# A helical minibinder against a Kingella winged helix-turn-helix domain

An arginine projects from a helix at the center of this site, offering both a positive charge and a long stem to pack against. It belongs to a winged helix-turn-helix domain-containing protein from Kingella negevensis. Nearby, a tyrosine and a histidine occupy another helix, and strands and loops present more basic and polar side chains.

Target sequence: MESKLSPQNQEILAILQSGKPLTVYEMHIMGINGATARIRELRDMGYNIVSNKRKHINKHGRAVTTVIYTLGA

The starting minibinder had 93 residues and three helices: MKKKKKKKKRLLKRKLKEEMEYQQKVFLSMLKNAKSDKEREKIIKFFKEIEEYYKEYLKLMEKSDDTDELEDIYDDFTSLVDLFEYNFDDDDD

Folding the sequences together gives this model.
Amino acid sequence: MESKLSPQNQEILAILQSGKPLTVYEMHIMGINGATARIRELRDMGYNIVSNKRKHINKHGRAVTTVIYTLGA
Amino acid sequence: MKKKKKKKKRLLKRKLKEEMEYQQKVFLSMLKNAKSDKEREKIIKFFKEIEEYYKEYLKLMEKSDDTDELEDIYDDFTSLVDLFEYNFDDDDD
């Protein structure tokens, strides 16, 4: 049976279950490869991971949107 | 997949490619202004990492038919590259 979560998915899920948000950059710093793909895998398994978005203007005057992932109710 | 959602997917893939093209122009400008071989090597390594993320994120987009997910993929890529650039600029003068 291979329905078990990968170690990286387990790490992401534990943080989200503790009530803390995550961004792709934070997951990258944690050493997680393909963070966005890990979110997709968790959603495919039925976890209600919510995308919250924040916009800012970077130092070049370009609009950048950061996706903040949380575990929803 | 509805025709409207298929058009959105093509748009987001184009935007991803346009972001990569912009980063290539930035990369060439940084190389032109580099003061040493050490700085030049840093810039090359930085850009190669961005190229690898582009390839990964394009693959994720191609596997998706969910418009919300496609937008997240695009936004994750651009925010990641933006923060890589921000952290690259913490060189001493």

All structures and binding effects described here were computed, not observed experimentally. Each mutant carried one or more swaps in the binder and was compared with the working design, the best one up to that point.

## D82L

D82, in the binder's third helix, hydrogen-bonded to target H56 and N58 and lay against N58 and V64. The leucine mutant underperformed in silico. L82 packed against all three but could not form side-chain hydrogen bonds, suggesting that this patch prefers a polar partner.

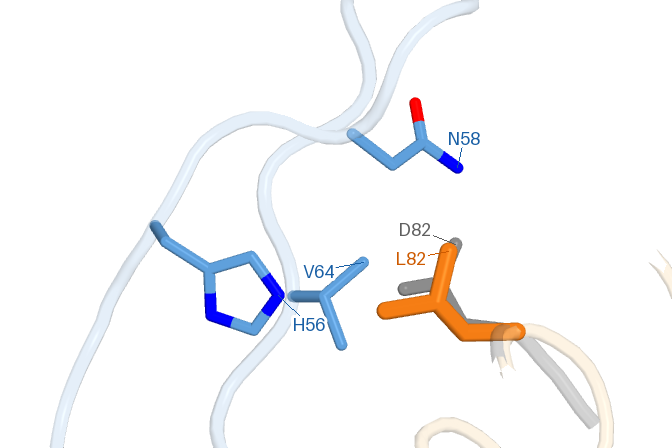
D82L beside target H56, N58 and V64, with the old side chain gray, the new one orange and target residues blue. Throughout, dashed lines are the polar contacts of just the one model drawn; the text counts only contacts that most of the models share.

## E19R, E69N and E85F

E19, in the first helix, formed a salt bridge with target R62. In the third, E69 paired with target R40 and E85 hydrogen-bonded to target H60. Predicted binding was greatly reduced, and the mutant could not be placed reliably. Removing three acids facing a basic surface was a plausible cause, though their separate effects were unknown.

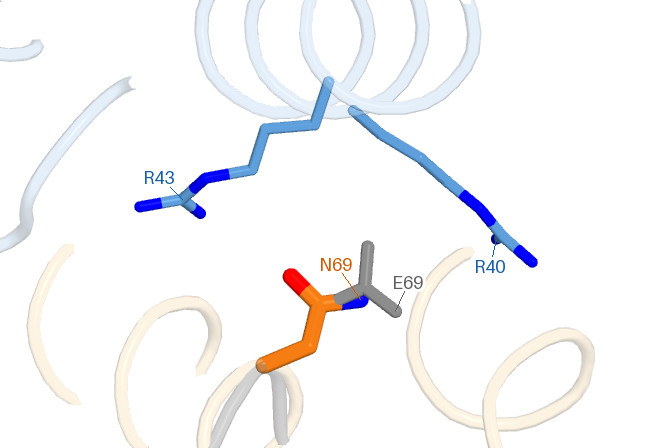
E69N near target R40 and R43, with the mutant laid onto the earlier design's pose.

## E19Q, E49A and D72N

E19 paired with target R62, and second-helix E49 grazed target H28. Third-helix D72 bridged target R43 and K53, hydrogen-bonded to S51 and touched V67. Together the swaps were computed to be unfavorable. Q19 and N72 made only hydrogen bonds, to R62 and K53 respectively, and A49 had no lasting contact. Neutral amides may have been weak substitutes for the charges.

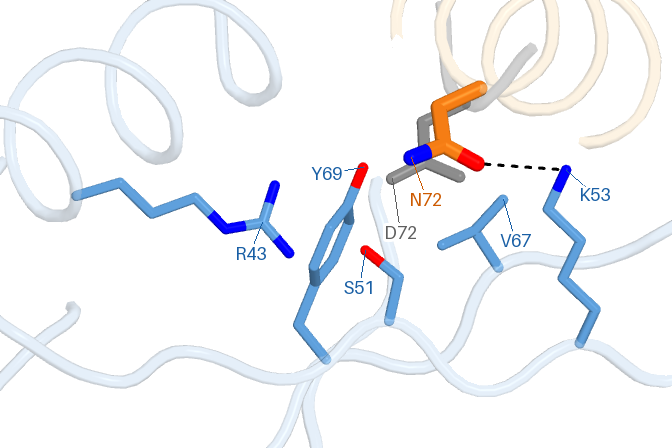
D72N among target R43, S51, K53, V67 and Y69.

## A34V, K63L and N87D

Loop residue A34 had no regular target contact, second-helix K63 brushed target R40, and third-helix N87 hydrogen-bonded to target Y25. Predicted binding was essentially unchanged, so the swaps were dropped. V34 stayed clear, L63's backbone hydrogen-bonded to R40, and D87 kept the Y25 bond, as either an acid or an amide can.

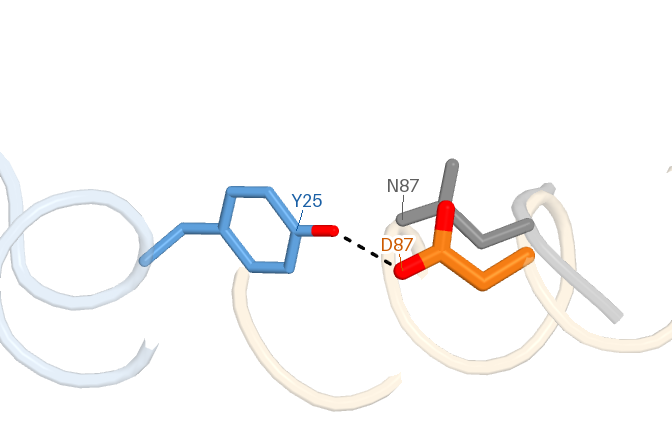
N87D beside target Y25.

## D75N

D75, in the third helix, formed a salt bridge with target K53 and rested on T65. The mutant was about level in silico and was not kept. N75 still touched T65, while K53 lost its bridges to binder positions 72 and 75 and paired with binder E71. That alternative partner may have made D75's charge dispensable.

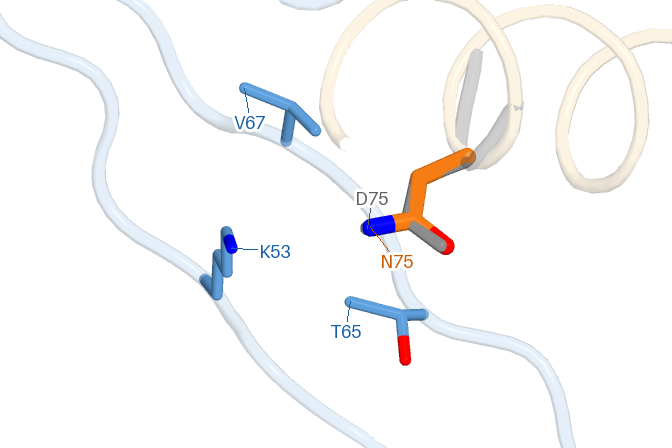
D75N with target K53, T65 and V67.

## L60Q and E69L

Second-helix L60 sat against target T36 and A37, while E69 packed and paired with target R40. This combination was computed to be roughly neutral and was set aside. L69 kept the packing without the charge, and Q60 hydrogen-bonded to R40, perhaps compensating. Binder Y57 and D76 lost their hydrogen bonds to target T36.

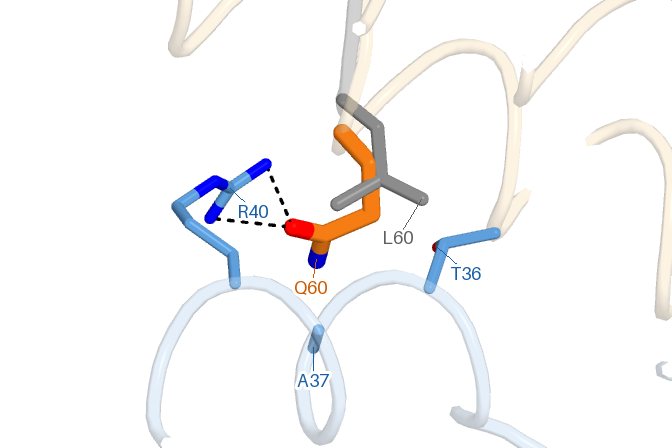
L60Q near target T36, A37 and R40.

## E56L and D72F

Second-helix E56 only skimmed target G34, whereas D72 engaged target R43, S51 and K53. The mutant was far inferior by the score, with no dependable binding arrangement. A bulky, uncharged ring probably fitted D72's polar surroundings poorly, although E56L could also have contributed.

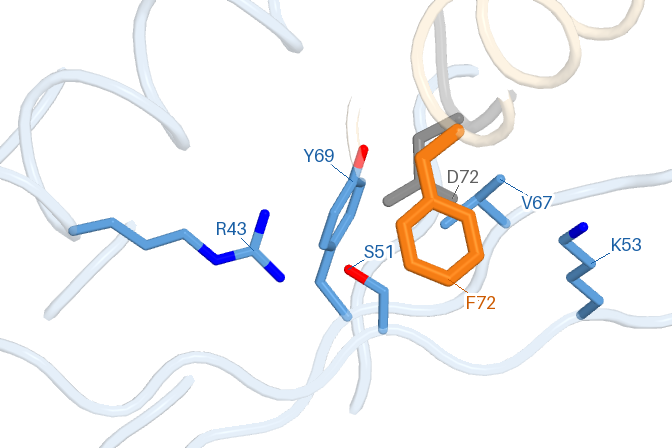
D72F among target R43, S51, K53, V67 and Y69.

## D75Y and L83R

D75 contacted target K53 and T65, and L83, two turns farther along, leaned on target Y25. This mutant outperformed the starting binder in silico and became the working design. Y75 spread across K53, T65 and V67, while R83 maintained the Y25 packing. Broader coverage of the strands could explain the gain, but neither swap was tested alone.

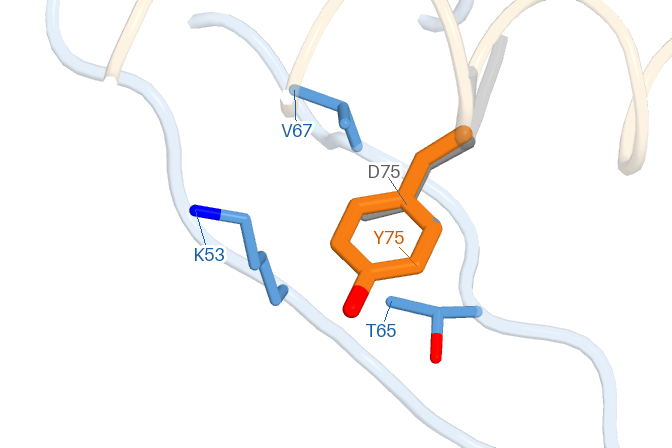
D75Y with target K53, T65 and V67.

## I50V

I50, in the second helix, made no sustained contact with the target. Shortening it left predicted binding about the same, and isoleucine stayed. V50 was likewise outside the interface, where one carbon apparently mattered little.

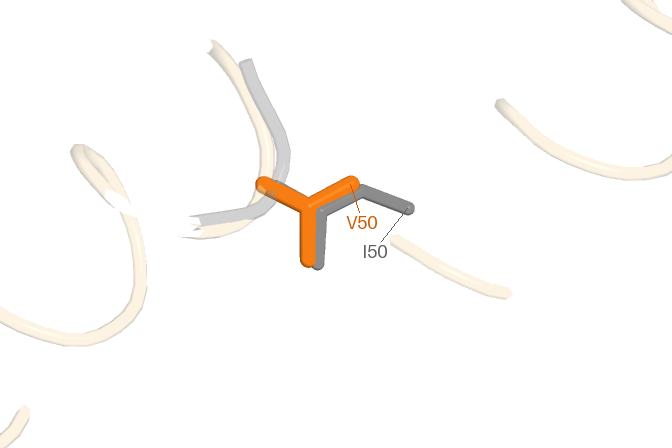
I50V, with no target residue close enough to draw.

## L60P, E71D and D82N

L60 touched target T36 and A37, third-helix E71 paired with target K53, and D82 hydrogen-bonded to target H56 and N58. The mutant underperformed badly in silico. D71 kept its bridge, but N82 lost the H56 bond and P60 lost steady contact. Binder Y53 and Y57 also gave up hydrogen bonds. Proline may have distorted the second helix, though its effect was not isolated.

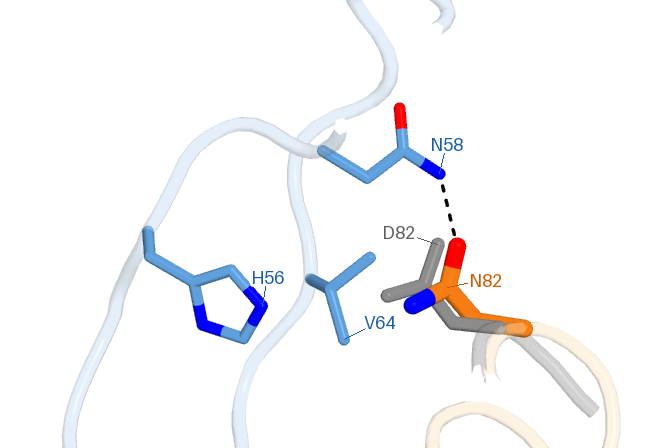
D82N beside target H56, N58 and V64.

## E56I

E56 lay at the fringe of the interface, just reaching target loop residue G34. Isoleucine improved predicted binding and joined the working design. I56 packed against target N33, binder Y53 settled onto target H28 and N33, and binder I73 met target T36 as Y57 and L60 lost hold of it. A branched nonpolar side chain probably helped seat the helix against this loop.

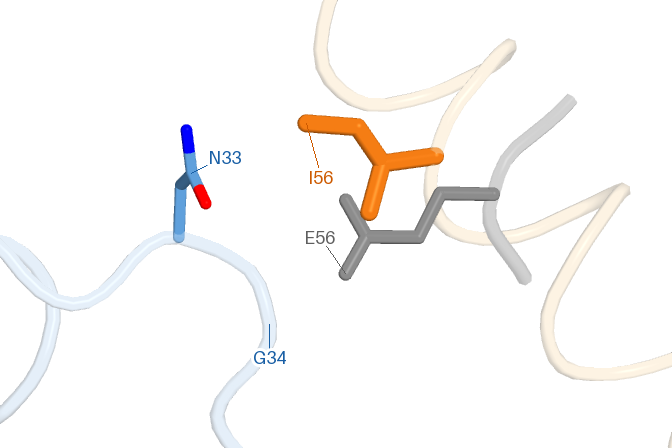
E56I beside target N33 and G34.

## F77Y

Third-helix F77 had no persistent partner on the target. Adding a hydroxyl was neither superior nor inferior by the score, so phenylalanine remained. Y77 found no partner either, consistent with the lack of effect.

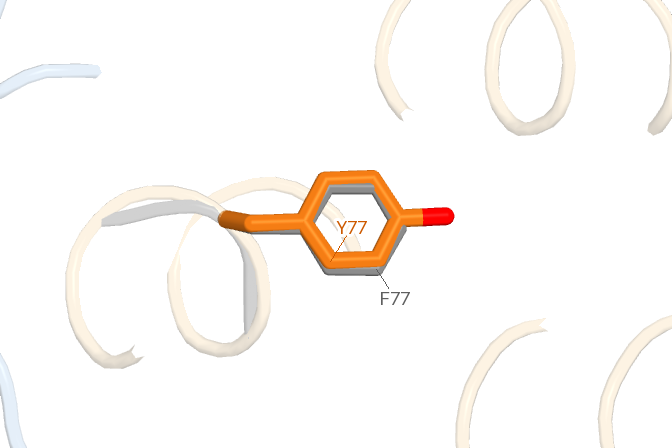
F77Y, with no target residue near enough to show.

## E49D, K63F and D72E

E49 and K63 made glancing contact with target H28 and R40 respectively, while D72 engaged target R43, S51, K53 and V67. Predicted binding barely moved, and the working design stood. D49 and F63 made no stable contacts. E72 retained R43 and S51 and touched target Y69, but lost K53 and V67. Preserving the charge may have made the extra length tolerable.

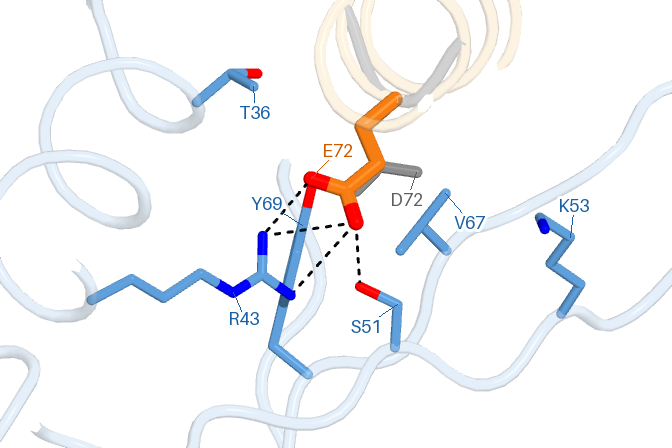
D72E among target T36, R43, S51, K53, V67 and Y69.

## L60D and F77Y

L60 now rested only on target A37, and F77 remained away from the target. The pair performed much like the working design in silico and was not adopted. D60 hydrogen-bonded to target T36 and the A37 backbone and formed a salt bridge with R40, while Y77 stayed unengaged. The cost of removing water from an acid, or binder D76's lost T36 bond, may have offset these gains.

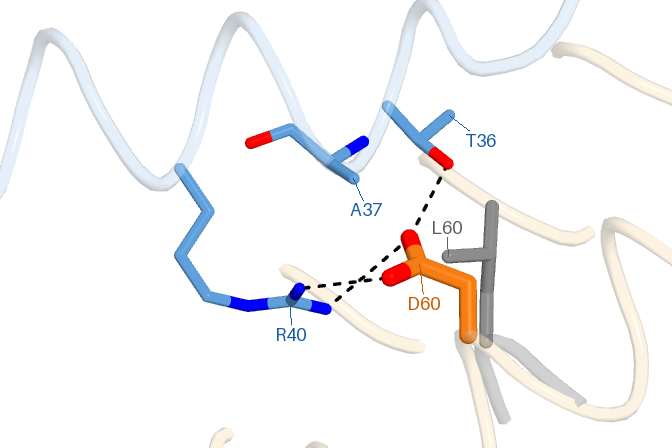
L60D near target T36, A37 and R40.

## D76S and F77Y

Third-helix D76 hydrogen-bonded to target T36 and Y69 and packed against V24 and Y69, while neighboring F77 had no partner. Predicted binding was reduced. S76 kept only the V24 contact, and Y77 added none. Since F77Y alone had been neutral, the likely cause was serine being too short to replace the aspartate's hydrogen bonds.

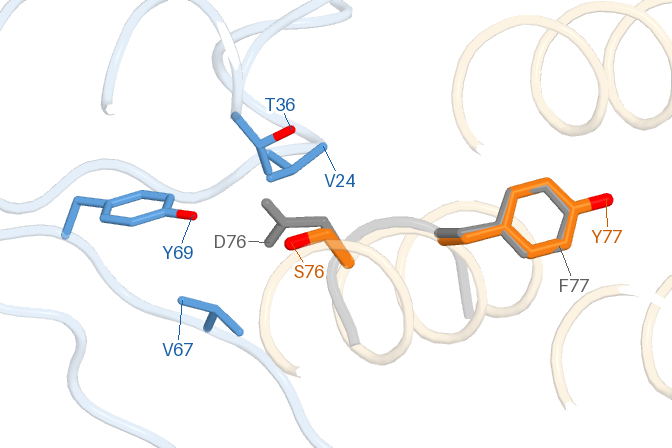
D76S and F77Y with target V24, T36, V67 and Y69.

## K2S, L60D and F84L

K2, at the binder's N-terminus, lay off the interface. L60 touched target A37, and third-helix F84 covered target Y25 and H28. The combination was computed to be favorable and became the working design. D60 again engaged target T36, A37 and R40, L84 kept only H28, and S2 remained unengaged. L60D had brought no gain alongside F77Y, so the other swaps probably contributed, but the contacts did not reveal how.

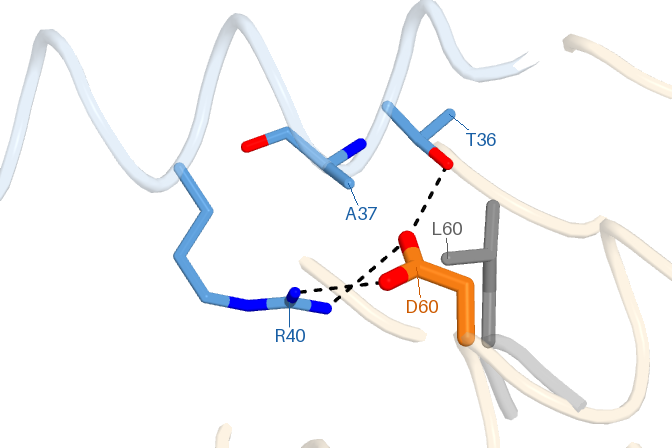
L60D with target T36, A37 and R40.

## Y57A, K63A and F77Y

Second-helix Y57 packed against target T36, K63 grazed target R40, and F77 had no steady contact. The mutant was inferior by the score and was discarded. None of the new residues held the target, and binder D60 lost its hydrogen bonds to target T36 and A37. Y57 may have supported that arrangement, although K63A could share responsibility.

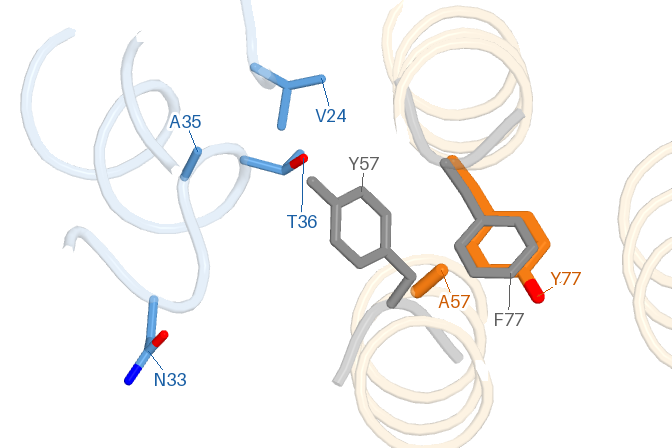
Y57A and F77Y with target V24, N33, A35 and T36.

## The resulting design

The best design carried K2S, E56I, L60D, D75Y, L83R and F84L. Its predicted binding was greatly improved over the start, and its interface was modelled with confidence.

Final sequence: MSKKKKKKKRLLKRKLKEEMEYQQKVFLSMLKNAKSDKEREKIIKFFKEIEEYYKIYLKDMEKSDDTDELEDIYYDFTSLVDRLEYNFDDDDD

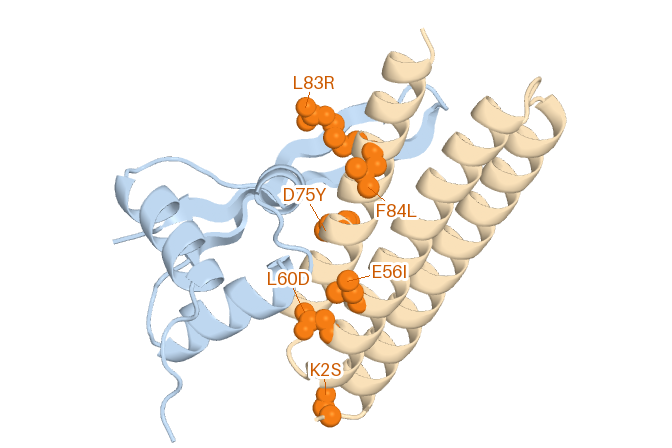
The final complex, with the target pale blue, the binder pale orange and changed side chains as orange spheres.

## What this target wants from a binder

The predictions favored acids facing the target's basic and polar patches. The best-supported were binder D82, against target H56 and N58, and D76, against target Y69 and T36. Binder position 72, near target R43, S51 and K53, appeared to accept either acid. Binder D60 and E69 shared target R40, and E19 paired with target R62, though their individual value was not established.

Around these, the predictions favored packing. Isoleucine at binder position 56, against target N33, was the only improvement traced to a single swap. The best design also placed Y75 over the target's strands, Y57 on target T36, and Y53, L80, R83 and L84 along the target helix bearing Y25 and H28.

The predictions argued against leucine at binder position 82 and serine at 76. Less directly, they discouraged uncharged residues at 72, proline at 60, alanine at 57, and stripping several interface acids at once. Conservative swaps away from the target, at binder positions 50 and 77, offered no computed benefit.